# Mutating a minibinder against a protein tyrosine phosphatase

The target is an Actinomycetes protein tyrosine phosphatase, a type of enzyme that removes phosphate from tyrosine.

Target sequence: MTYRICVVCTGNICRSPMLEFLLREALDDAGLADRVEVDSAGISAEESGNPADPRTLAVLRRNAHADWGGSSHRARRIEKSWLADRDLVLAADSGHLRALRRLAGGEPDHVRLIRSFDPAAVAAGTLDVDDPWYGWTDNAFDQTYAELQAAIPGILAHVEAALAER

Starting binder, 84 residues: QSIDDVSDESILKLRKSYKDFIYALHELRENGGSNKSLKKKVEKKYSKLSSVFEKILSGLSMSVSGREEFKKLLKKILKKKRRF

The target's site includes an aromatic stretch (W133, Y134, W136), acidic residues (E46, E47, D53, D138) and a helix bearing P54, R55 and R61. All structures and outcomes here are model predictions, untested by experiment. Mutations always belong to the binder, and each step is compared with the best design so far.

## Step 1: Y18→V + E30→I

In the binder's first helix, Y18 lies against the target's W133, Y134 and W136, hydrogen-bonding to backbone there, while E30 forms a salt bridge with target R61. The mutant is predicted to grip far less firmly and is dropped. No reliable pose emerges, so the lost ring and lost charge are only suspects.

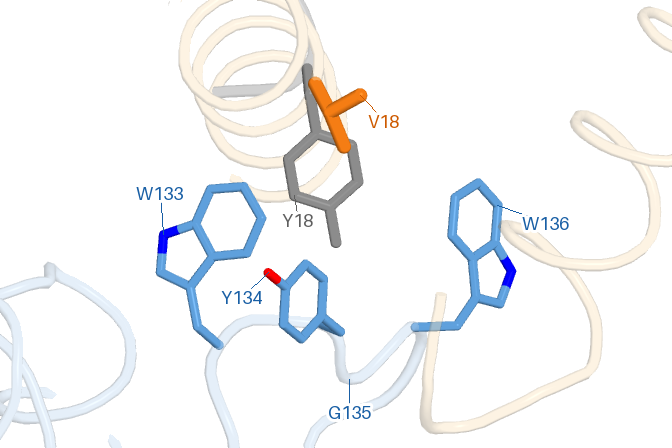
Y18→V beside target W133, Y134 and W136, with the old side chain gray, the new one orange and target residues blue. Only one of the repeated predictions is pictured each time, with dashes for its possible hydrogen bonds; a bond that most other predictions lack is treated as absent in the text.

## Step 2: S58→G + R82→Y

S58, in the second helix, has no stable contact. R82, in the tail, touches target T10, pairs with E46 and D131, and hydrogen-bonds to Y134. These mutations make for a better predicted binder and are kept. Y82 rests on target T10 and S44 and hydrogen-bonds to E46. A polar ring may suit this spot, though the contactless G58 could also contribute.

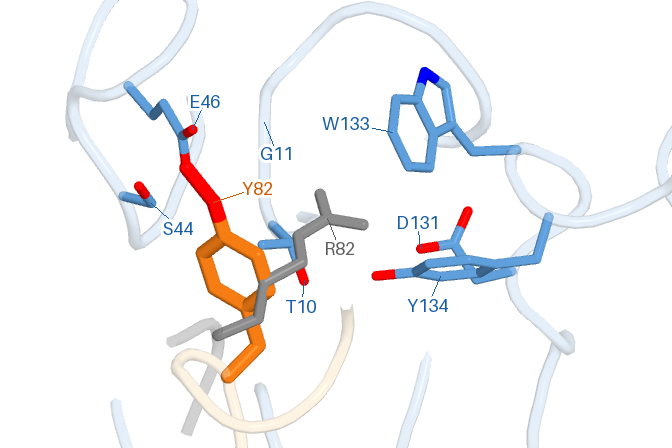
R82→Y with target T10, S44, E46 and D131.

## Step 3: H26→W + K71→L

H26 sits against target P54 and R55; K71, in the third helix, leans on target W136. Computed binding is greatly diminished, and the pair is discarded. W26 also reaches target A58 and L71 still meets W136, but the binder's E30 loses its salt bridge. The bulkier ring may displace the first helix.

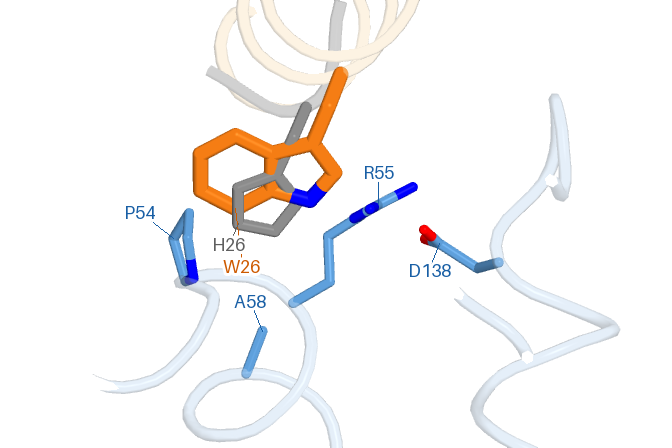
H26→W near target P54, R55 and A58.

## Step 4: Y18→W + N35→D + R67→L

Y18 contacts the target's aromatic stretch, while N35, in a loop, and R67, in the third helix, have no lasting contacts. With these mutations, binding would probably improve, so all are carried forward. W18 holds the same aromatics and a backbone hydrogen bond to Y134, L67 meets target W136, and D35 stays clear. Added nonpolar surface plausibly helps, but no mutation is isolated.

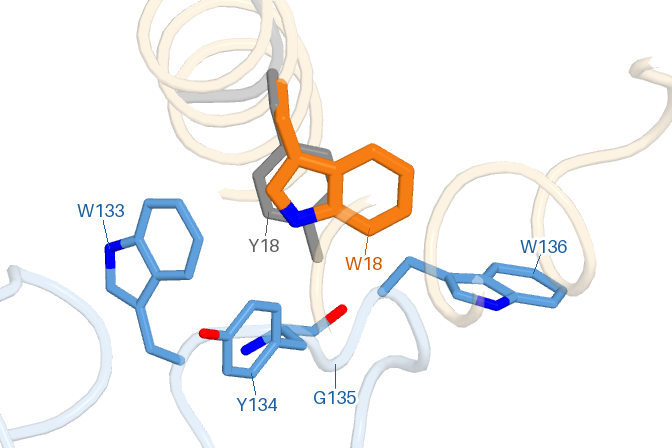
Y18→W against target W133, Y134 and W136.

## Step 5: E68→L + L78→A

In the third helix, E68 now hydrogen-bonds to target W136, and L78 touches target W133 and Y134. The result is a much weaker predicted grip, and it is set aside. Neither replacement keeps a stable contact, suggesting that the helix loses support along the aromatic stretch.

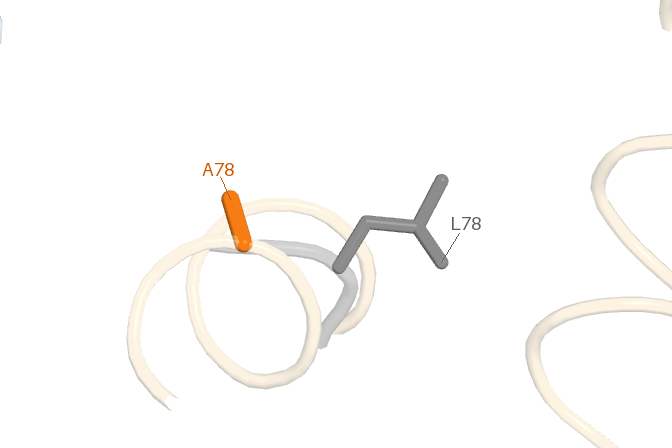
L78→A, with the old binder overlaid on the new pose and no target residue near enough to draw.

## Step 6: I22→V + E68→Q

I22, in the first helix, touches target R55 and W136; E68 has its hydrogen bond to W136. The predicted binder is essentially unchanged, so neither mutation is adopted here. V22 keeps both contacts, and Q68 touches W136 without the bond, which therefore seems dispensable.

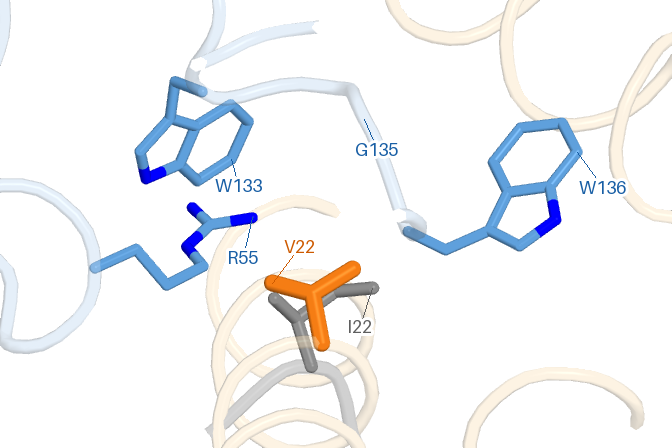
I22→V near target R55 and W136.

## Step 7: Y23→F + E30→N

Y23 rests on target D53 and P54, hydrogen-bonding to D53, and E30 pairs with target R61. Modelled binding is diminished, and the pair is dropped. F23 keeps the packing but lacks the hydroxyl, while neutral N30 loses contact. Either missing polar interaction could account for this.

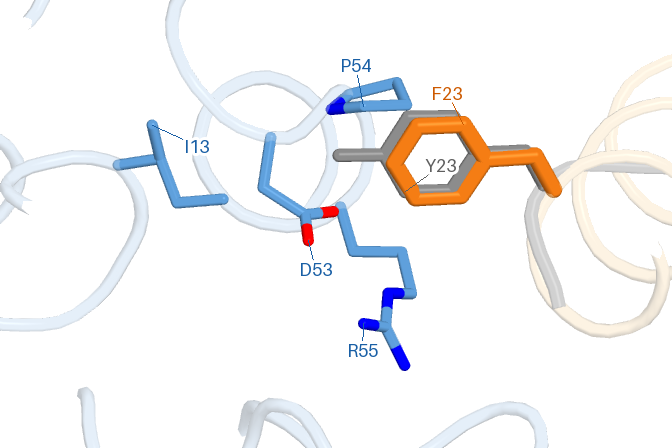
Y23→F beside target D53 and P54.

## Step 8: I22→V + K39→I

I22 touches target R55 and W136, whereas K39, in the second helix, has no persistent contact. Binding would probably be improved, and both mutations are kept. V22 retains only R55, I39 stays off the target, and the binder's R15 gains a hydrogen bond to target Y134. Since V22 brought no gain alongside Q68, I39 may help indirectly, but the contacts do not settle why.

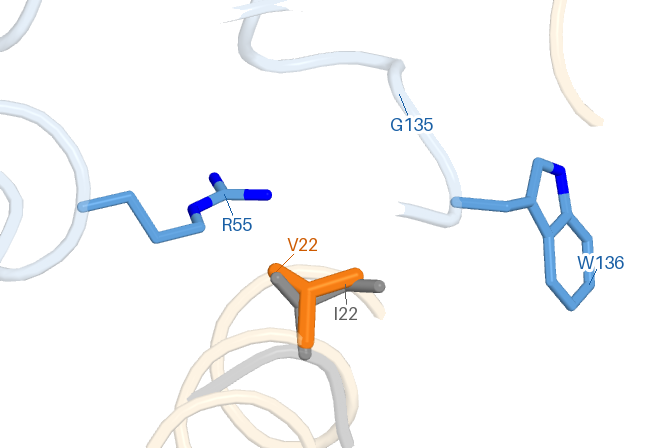
I22→V with target R55, G135 and W136.

## Step 9: F21→L + R29→H + K79→N

F21 lies on target W136, R29 hydrogen-bonds to that residue's backbone, and K79 rests on target Y134. This trio is expected to grip far less firmly and is discarded. L21, H29 and N79 only graze target W136, D138 and Y134, respectively. The smaller side chains probably lack the reach.

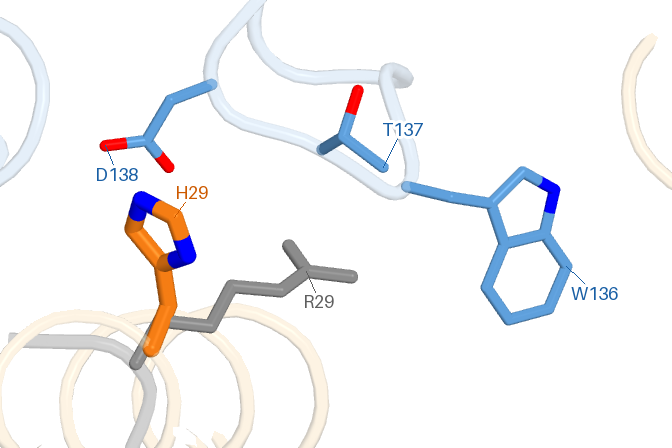
R29→H near target W136, T137 and D138.

## Step 10: K71→D + L78→F

K71 leans on target W136, and L78 on target Y134. The predicted binder is much worse and is not kept. Both replacements touch Y134, while the binder's R15 loses its hydrogen bond there. Aspartate lacks lysine's long nonpolar stem, and phenylalanine may crowd its neighbors.

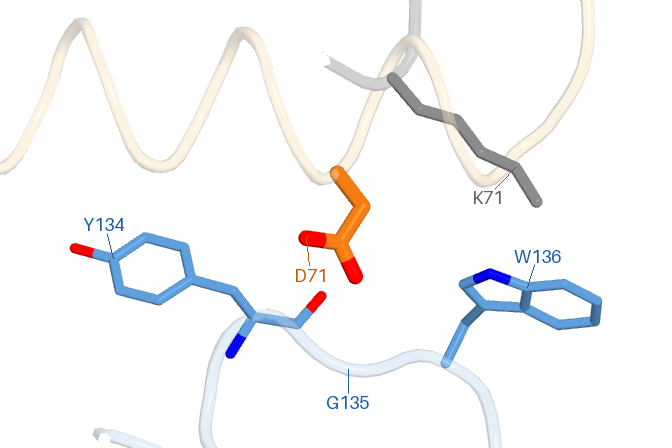
K71→D beside target Y134 and W136.

## Step 11: W18→F + H26→F

W18 spans target W133 through W136, hydrogen-bonding to the W133 backbone. H26 touches target P54 and R55 and now hydrogen-bonds to D138. Computed binding falls sharply, and the pair is dropped. Both phenylalanines still pack, but neither ring can donate a hydrogen bond, a likely cost.

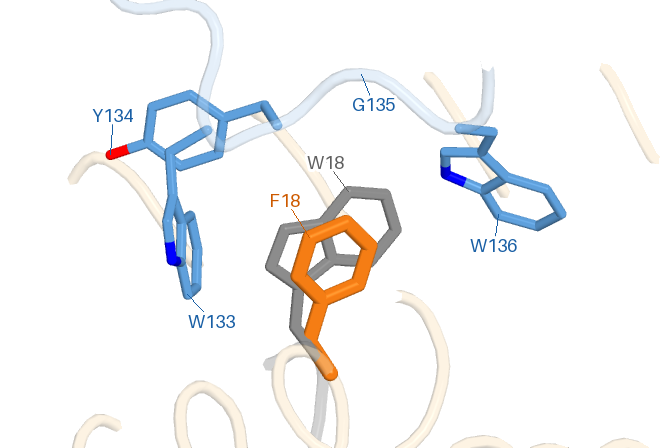
W18→F against target W133, Y134 and W136.

## Step 12: K19→Y + E30→T

K19 and E30 form salt bridges with target E47 and R61, respectively. Binding would probably be severely compromised, so neither mutation stays. The model finds no convincing pose, perhaps because both charge pairs are removed together.

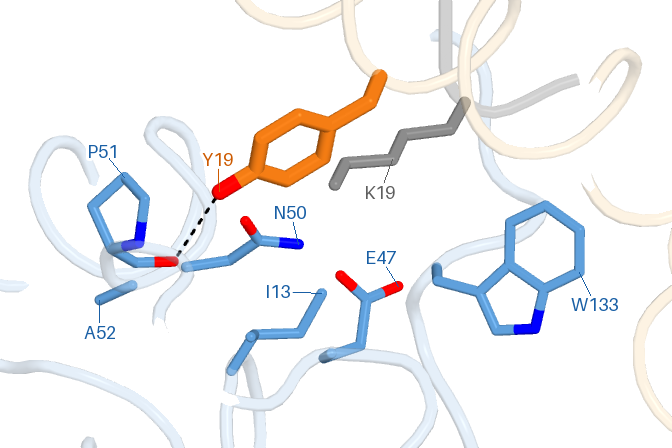
K19→Y near target E47, N50 and W133.

## Step 13: Y23→V + R29→H

Y23 covers target D53 and P54, and R29 bonds to the target's W136 backbone. The predicted grip is far weaker, and the pair is discarded. V23 reaches only P54, and H29 has no stable partner. Shortening these side chains plausibly loosens the first helix's hold.

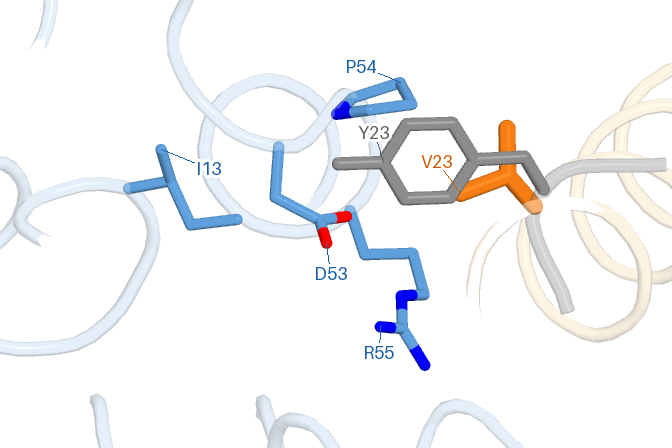
Y23→V with target D53, P54 and R55.

## Step 14: W18→Y + K19→A

W18 lies along the target's aromatic stretch, and its neighbor K19 pairs with target E47. These mutations make for a much worse predicted binder and are dropped. Y18 hydrogen-bonds to the backbone of target W133, Y134 and W136, but A19 merely brushes W133. The lost salt bridge is a plausible cause, though undoing W18 may matter too.

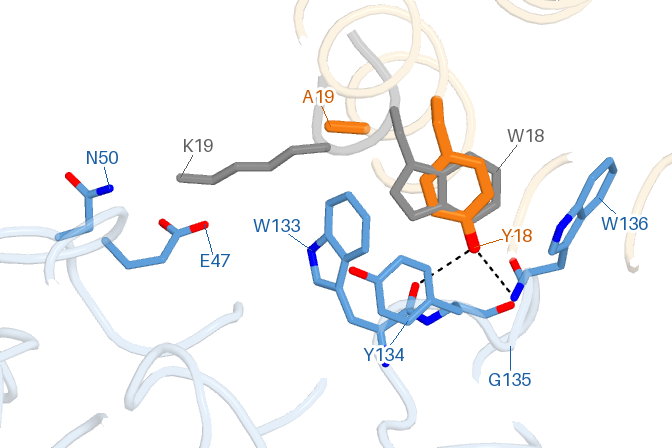
W18→Y + K19→A near target E47, W133, Y134 and W136.

## Step 15: L78→F + K79→E + Y82→L

L78 and K79 rest on target Y134. Y82 touches target T10 and hydrogen-bonds to S44 and E46. Modelled binding is reduced, and the trio is set aside. F78 shifts to target E46, while E79 and L82 scarcely reach the target. Losing the tyrosine's hydroxyl and adding an acid near an acidic surface could both hurt.

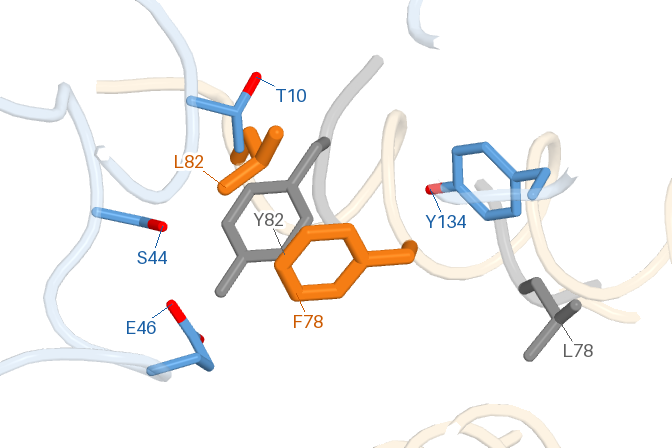
Y82→L + L78→F near target T10, S44, E46 and Y134.

## What the target wants from a binder

The best design comes from step 8 and carries Y18→W + I22→V + N35→D + K39→I + S58→G + R67→L + R82→Y. It is predicted to bind far better than the starting design.

Final sequence: QSIDDVSDESILKLRKSWKDFVYALHELRENGGSDKSLIKKVEKKYSKLSSVFEKILGGLSMSVSGLEEFKKLLKKILKKKYRF

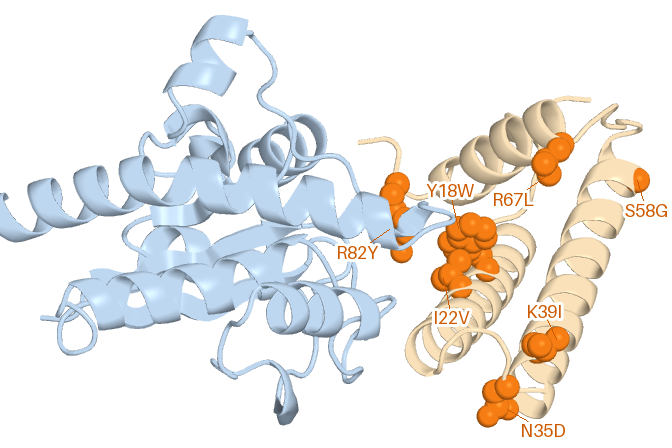
The final complex, target pale blue and binder pale orange, with side chains that differ from the start as orange spheres.

Because mutations always came in groups, each preference is an inference. The predictions favor covering the target's aromatic stretch with a large hydrogen-bonding ring at binder position 18, supported by F21, L78 and the long stems of K71 and K79. They also favor complementary charges, with binder R15, K19 and E30 facing target E46, E47 and R61.

Elsewhere on the binder, the models prefer tyrosine at 23 over target D53 and P54, histidine at 26 near D138, arginine at 29 reaching the W136 backbone, and tyrosine at 82 beside S44 and E46. Position 22 accepts valine or isoleucine. The changes to avoid, by these predictions, are removing the charges at 19 and 30, placing bulkier rings at 26 or 78, and shortening side chains that reach the target's Y134 and W136 from positions 21, 29, 71, 78 and 79.